Scientist: The target is an Rrf2 family transcriptional regulator from candidate division WOR_3 bacterium SM23_60.

Target sequence: MKLMTRSRYAIRALLELAKQPPGEVLSLSIIAKRQRIKPNYLEQILFRLRQANLIKGKKGPGGGFFLARDPKKIRLKDIFDSVGETTAPLQCLLGKADKYCARVTPCPMQECWHELKSELDLFFSKHTLNDMCSRKTTLKKE

Starting nanobody: QVQLQESGGGLVQAGGSLRLSCAASGSVSIILAYGWYRQAPGKQREFVAISVLKTPAYAGSVKGRFTISRDNAKNTVYLQMNSLEPEDTAVYYCNVNDLLGEYWGQGTQVTVSA

In silico complex, binder last:
């Protein structure tokens, strides 16, 4: 699903940092290798995460990145917003933007998009990076 | 690592019904979307149905006839297919997206005879 690509990679990178012992950094190259992300693409993601104060950098030899906040205080919405991803209309989720008919107004997909965006925003505001850390959490009813 | 296994396909006469199932197993992250796609011989795989969280959407050709649903207790996704037409003949694939990755089943054959 194209909608989540930057956010998915950002979450993967943040989870790698969350696994580190306190005070230890992780370099871009190690994160890219472990998560199989192109280094140039990961660099753009890490830059955005740093600008959003979700991670910090340490310069110099042995430098790298570490979390700026406790995983319990990093909402999934914070991650989503930091990489500039929006919940696209449903047709974008399907990768069929050329099936968009801009001439037909009102667009039936527009109402569906607003409802979907509201649901995703609520969901991402409710959950944190900590909820994705390595505890077994099967079959939670919400 | 999520593994998907489809079932419930088969041969049915036009106007009939089938219910496809997709059982998910393995380590489950937060699931954002689940859906069904289909591929007829000689054609590209096409969208059938998706549910993003609780919001479903359908291809125009199946809207009103097909219903997507989920049983959270069984980690199973369903596609109820009613008023089947010969044009619905295809291999149907389950698709699940969680926050970490995208997963596909191996497919189940649906054949609708005239």
């Amino acid at each position: 699903m194209k909608l989540m690509t930057r956010s998915r990679y950002a979450i993967r990178a943040l989870l790698e940092l969350a696994k580190q012992p306190p005070g230890e950094v992780l370099s871009l190259s190690i994160i890219a290798k472990r998560q199989r992300i192109k280094p140039n693409y990961l660099e753009q993601i890490l830059f955005r995460l740093r600008q959003a104060n979700l991670i910090k950098g340490k310069k110099g030899p042995g430098g790298g990145f570490f979390l700026a906040r406790d995983p319990k205080k990093i909402r999934l919405k914070d991650i989503f917003d930091s990489v500039g991803e929006t919940t696209a209309p449903l047709q974008c989720l399907l990768g069929k933007a050329d099936k968009y008919c801009a001439r037909v107004t009102p667009c039936p997909m527009q109402e569906c998009w607003h409802e979907l965006k509201s649901e995703l925003d609520l969901f991402f505001s409710k959950h944190t990076l900590n909820d994705m850390c390595s505890r077994k959490t099967t079959l939670k009813k919400e | 690592q999520v593994q998907l296994q489809e079932s419930g396909g088969g041969l049915v006469q036009a106007g009939g019904s089938l219910r496809l199932s997709c059982a998910a197993s393995g380590s489950v992250s937060i699931i954002l979307a689940y859906g069904w796609y289909r591929q007829a011989p000689g054609k590209q795989r096409e969208f059938v149905a998706i549910s993003v969280l609780k919001t479903p959407a359908y291809a125009g050709s199946v809207k009103g006839r097909f219903t997507i649903s989920r049983d959270n207790a069984k980690n199973t996704v369903y596609l109820q297919m009613n008023s089947l037409e010969p044009e619905d003949t295809a291999v149907y694939y389950c698709n699940v997206n969680d926050l970490l990755g995208e997963y596909w089943g191996q497919g189940t054959q649906v054949t609708v005879s005239a």

Colleague: Every structure and binding effect here is a computed prediction, not a measurement.

Scientist: Numbering sequentially along each chain, what happens with the binder edits K to R at position 54 and E to D at position 102?

Colleague: K54 in CDR2 grazes target E119, and E102 in CDR3 grazes target M1. Predicted affinity is lower than for the starting design. No reliable pose emerges to explain why these charge-preserving edits hurt.

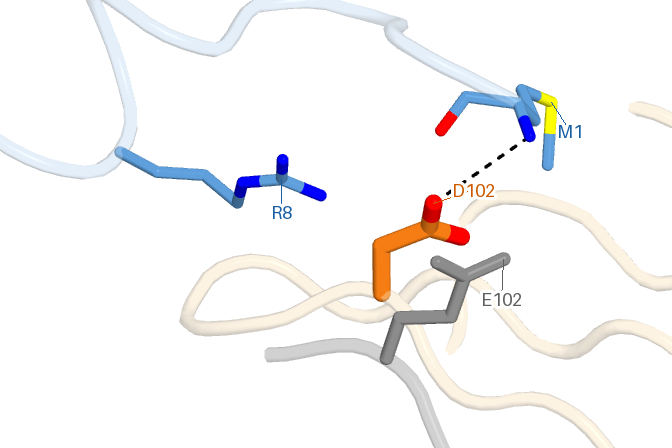
E to D at position 102 near target M1 and R8, with the old side chain gray, the new one orange and target residues blue. In every panel, a dashed line is a polar contact in that particular model; a bond that most other predictions lack is treated as absent in the text.

Scientist: What about L to D at position 100 with E to W at position 102?

Colleague: L100 in CDR3 rests against target M132 and makes a backbone hydrogen bond to target R12, while E102 is peripheral. Predicted affinity is far lower, and the placement is uncertain. A charge beside methionine may be costly, though the bulky tryptophan could contribute.

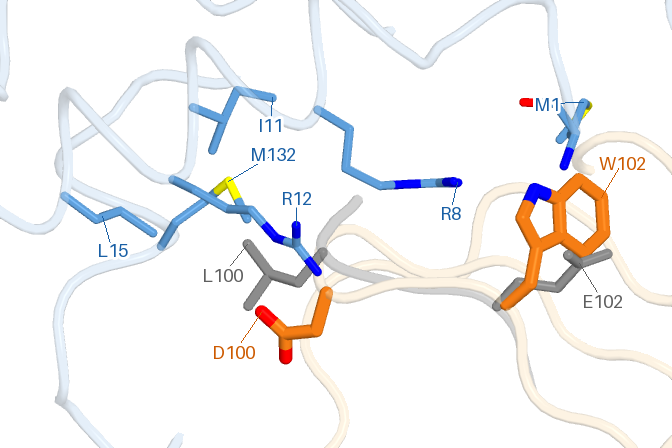
L to D at position 100 and E to W at position 102, overlaid on the earlier pose near target M1, R12 and M132.

Scientist: And N to F at position 97 with E to D at position 102?

Colleague: N97 in CDR3 hydrogen-bonds to the target's R8 and M1 backbone, and E102 skims that same methionine. This pair gives higher predicted affinity and becomes the best design so far. F97 lies against target L3, M4 and R8, while D102 brushes R8. The binder shifts, bringing framework F47 onto target V104 and P108, and I50 onto target M109. Added hydrophobic packing may explain the gain, but neither edit is isolated.

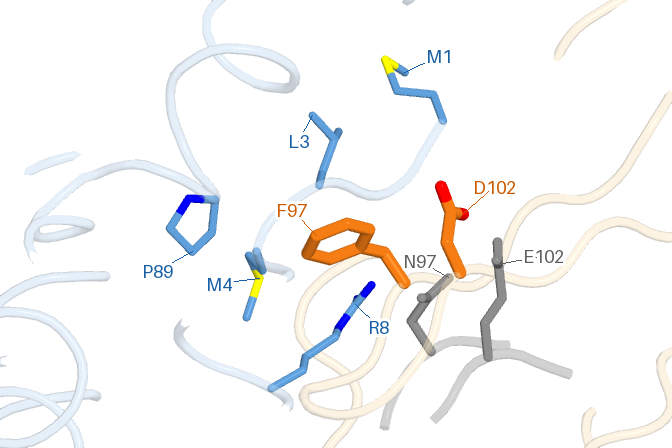
N to F at position 97 and E to D at position 102, with target L3, M4 and R8.

Scientist: From there, how does L to Y at position 53 fare?

Colleague: L53 in CDR2 sits against the target helix at E119, L120 and F123. With tyrosine, predicted affinity is lower. It meets the same residues, but the binder moves, separating L32 from target F123 and F47 from target V104 and P108. The ring may be too large here.

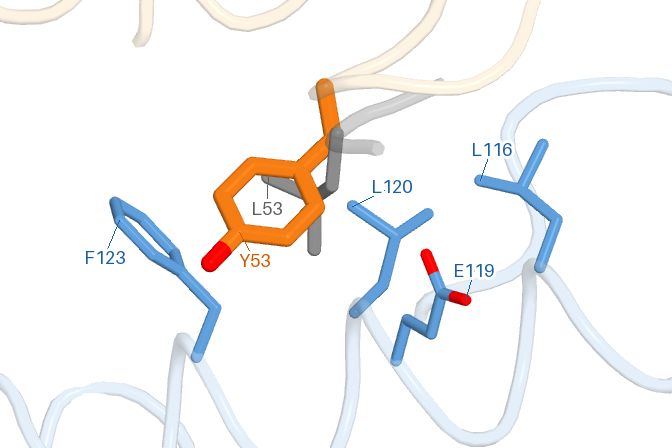
L to Y at position 53, with target E119, L120 and F123.

Scientist: What does V to D at position 52 do?

Colleague: V52 in CDR2 nestles among target L93, M109, L116 and L120. Predicted affinity comes out far lower, without a dependable pose. Burying a carboxylate among these nonpolar side chains probably strips away its water with little compensation.

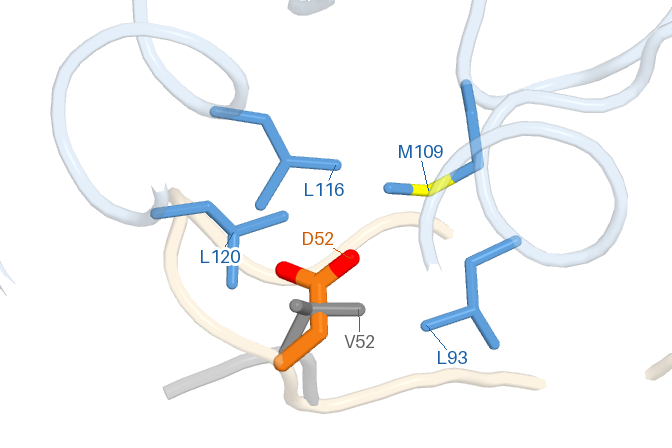
V to D at position 52, overlaid on the earlier pose among target L93, M109, L116 and L120.

Scientist: And K to H at position 54?

Colleague: K54 now leans on target E119. The variant has lower predicted affinity. Histidine only skims target K140, K141 and E142, and binder T55 loses its hydrogen bond to E119. Lysine's reach and positive charge may suit that glutamate better.

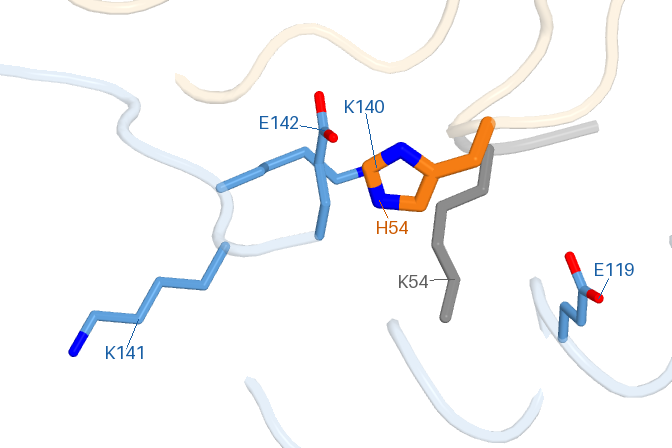
K to H at position 54, with target E119, K140, K141 and E142.

Scientist: What about S to R at position 29?

Colleague: S29 in CDR1 touches target M132. Predicted affinity is lower. Arginine hydrogen-bonds to that residue's backbone, but the binder shifts, parting F47 from target V104 and I50 from target M109. Those losses may outweigh the new bond.

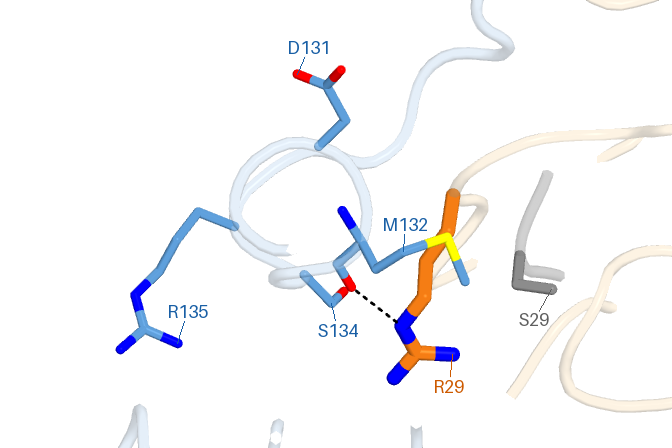
S to R at position 29, with target D131, M132 and R135.

Scientist: How about L to I at position 100?

Colleague: L100 contacts target I11, R12 and M132. Isoleucine gives lower predicted affinity. Of those partners it keeps only M132, adding a backbone hydrogen bond to target R8, while binder L32, F47 and I50 lose contacts. Branching nearer the backbone probably fits less well.

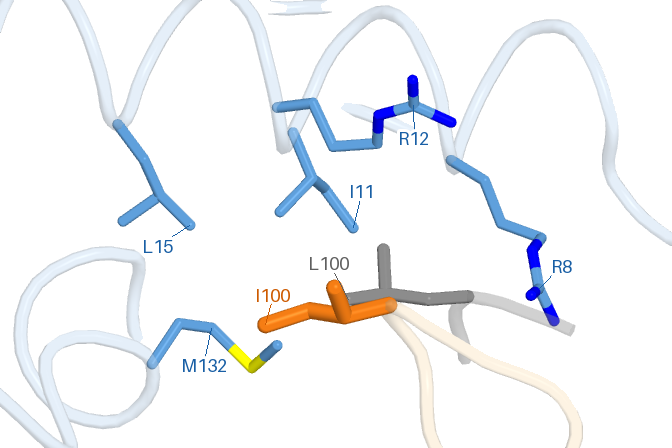
L to I at position 100, with target R8, I11, R12 and M132.

Scientist: And A to I at position 57 with F to N at position 97?

Colleague: A57 in CDR2 touches target M109, and F97 covers target L3, M4 and R8. Predicted affinity is far lower, and no trustworthy pose emerges. Losing the ring, crowding M109, or both could be responsible.

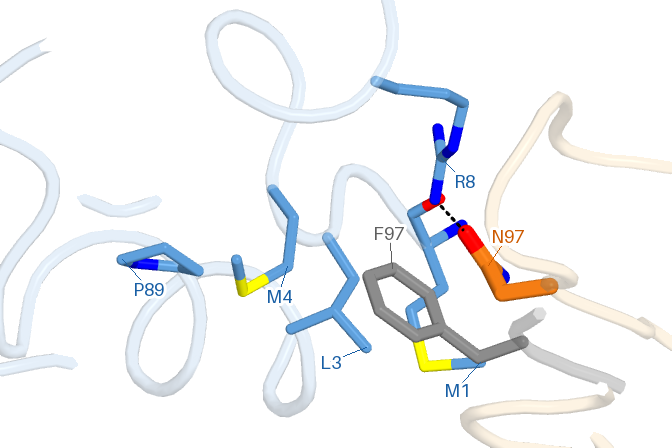
F to N at position 97, with target L3, M4 and R8.

Scientist: What happens with A to G at position 57 and L to F at position 99?

Colleague: A57 meets target M109, while L99 in CDR3 contacts target L76 and M132 and makes a backbone hydrogen bond to R8. Together the edits lower predicted affinity. Glycine scarcely reaches M109, and F99 meets target I11, F80, F123 and M132 without the R8 bond. Binder I50 gains target M1, but L32 and F47 lose contacts. Either edit could drive this rearrangement.

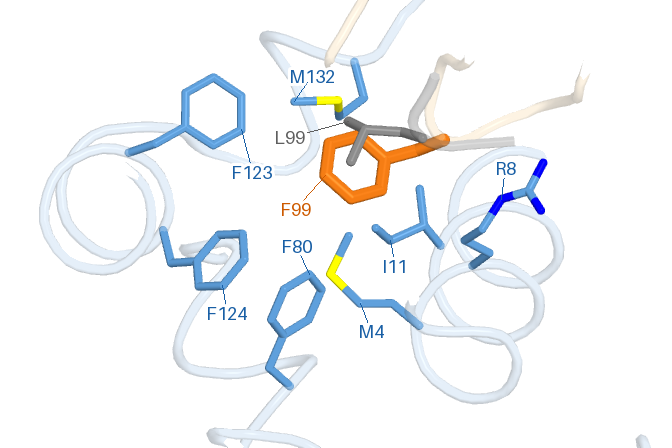
L to F at position 99, with target I11, F80, F123 and M132.

Scientist: And T to V at position 55?

Colleague: T55 in CDR2 hydrogen-bonds to target E119. Predicted affinity is lower with valine, which rests against target E115 and L116 instead. Binder F47 and I50 also lose contacts. Valine is similar in size, so the missing hydroxyl probably matters.

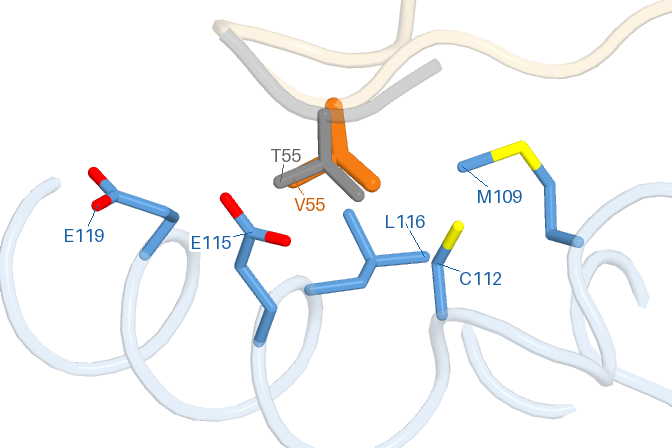
T to V at position 55, with target E115, L116 and E119.

Scientist: What about V to L at position 28?

Colleague: V28 in CDR1 makes a backbone hydrogen bond to target R135. Predicted affinity is higher, so L28 joins F97 and D102 in the best design so far. Leucine has no consistent target partner, but the pose adjusts and F97 gains target C92. The benefit may be indirect, and the contacts don't settle it.

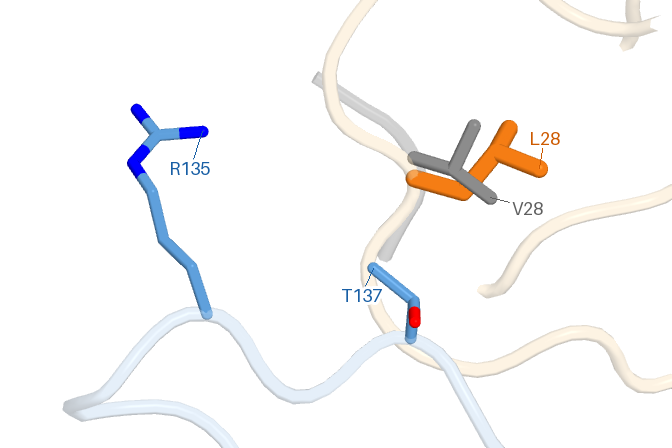
V to L at position 28, with target R135 and T137.

Scientist: How do L to Y at position 53 and T to Q at position 55 fare together?

Colleague: L53 lies against target E119, L120 and F123, while T55 touches target L116 and hydrogen-bonds to E119. The result is far lower predicted affinity, with no reliable placement. Two larger side chains may crowd this helix.

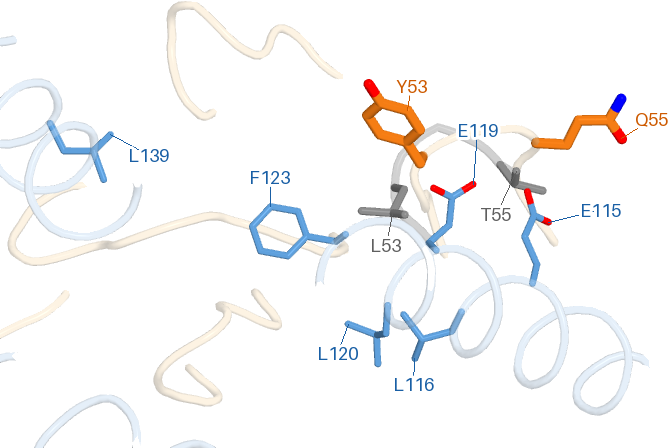
L to Y at position 53 and T to Q at position 55, with target L116, E119, L120 and F123.

Scientist: And T to Q at position 55 alone?

Colleague: It replaces the same threonine beside target L116 and E119, and predicted affinity is again far lower. Glutamine keeps the E119 bond but leaves L116. Binder L53 loses target E119, F97 trades target C92 for R8, and L32 gains target M4. The extra length may fit poorly, though these changes hardly explain so large a drop.

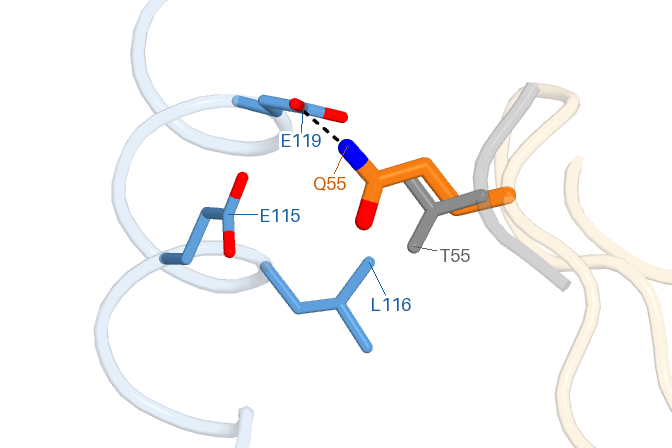
T to Q at position 55, with target E115, L116 and E119.

Scientist: What about I to T at position 50 with D to N at position 102?

Colleague: I50 in CDR2 rests on target M109, and D102 brushes target R8. This variant has far lower predicted affinity and an uncertain pose. It gives up both nonpolar surface and a negative charge near arginine, and either could matter.

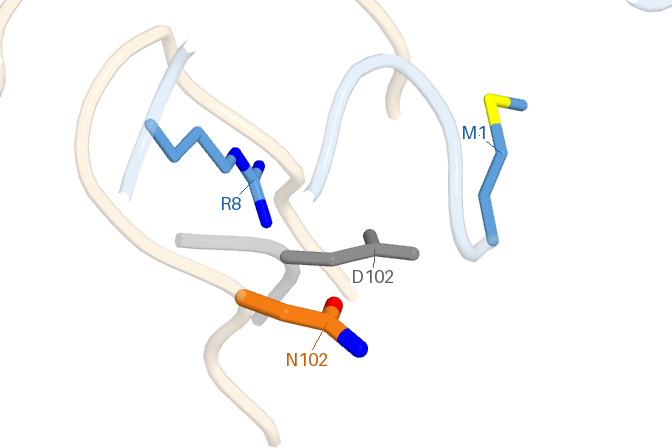
D to N at position 102, with target M1 and R8.

Scientist: And I to M at position 30 with I to V at position 31?

Colleague: In CDR1, I30 contacts target F123 and M132, while I31 grazes target L139. Predicted affinity is higher, and both edits are kept. In a shifted pose, M30 retains those partners and adds target H127 and D131, while V31 makes no lasting contact. Methionine's flexible reach plausibly helps, though the edits aren't separated.

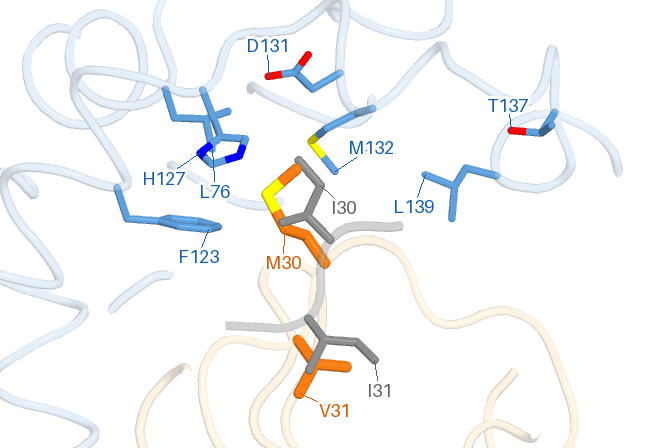
I to M at position 30 and I to V at position 31, with target F123, H127, D131, M132 and L139.

Scientist: What does N to Y at position 95 do?

Colleague: N95 in CDR3 has no stable target partner. Predicted affinity is lower. Tyrosine reaches target L93, F97 gains target L3 and L90, and D102 forms a salt bridge with target R8. However, binder V52 loses L93 and F97 loses target C92, so the ring may displace better packing.

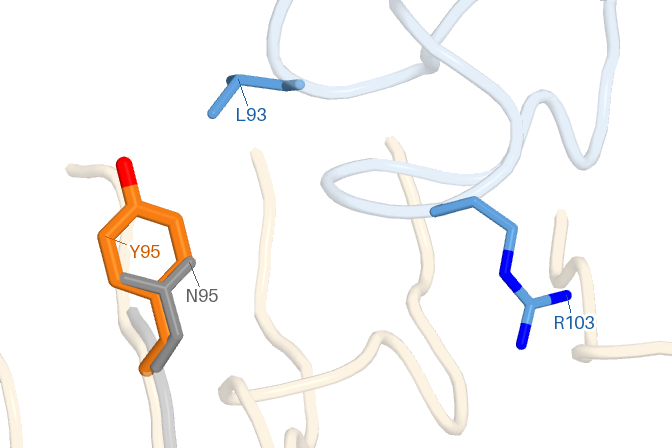
N to Y at position 95, with target L93 and R103.

Scientist: Which design is best overall?

Colleague: The one carrying L28, M30, V31, F97 and D102. Its predicted affinity is far higher than the starting design's, with moderate confidence in the modelled interface.

Final sequence: QVQLQESGGGLVQAGGSLRLSCAASGSLSMVLAYGWYRQAPGKQREFVAISVLKTPAYAGSVKGRFTISRDNAKNTVYLQMNSLEPEDTAVYYCNVFDLLGDYWGQGTQVTVSA

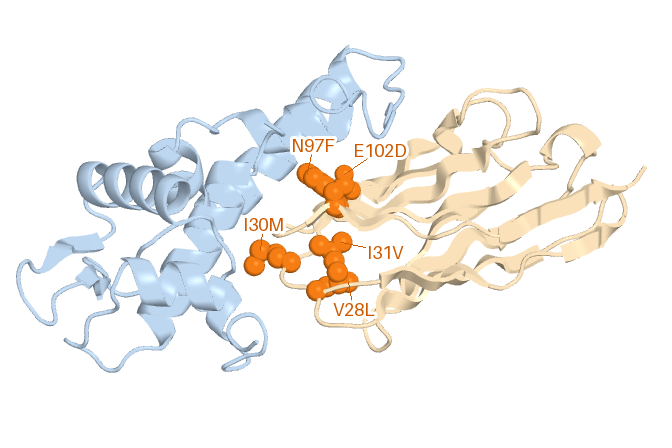
The final complex, with the target pale blue, the binder pale orange and side chains that differ from the start as orange spheres.

Scientist: What does this target want from a binder?

Colleague: The predictions favor well-fitted hydrophobic side chains on all three loops. In CDR1, M30 and L32 cover the target's F123 region. In CDR2, compact V52 meets target L93 and L116, and aliphatic L53 meets target E119 and F123. In CDR3, aromatic F97 lies against target M4, C92 and L93, while L99 and L100 share target I11 and M132.

They also favor two polar anchors: short, hydroxyl-bearing T55 for target E119, and the backbone of binder D98, L99 and G101 for target R8. They disfavor charge at binder position 52, extra bulk at 53 or 55, losing the hydroxyl at 55, histidine at 54 and isoleucine at 100. Large side chains at 29 or 95 add contacts yet lower predicted affinity, apparently by disturbing packing elsewhere.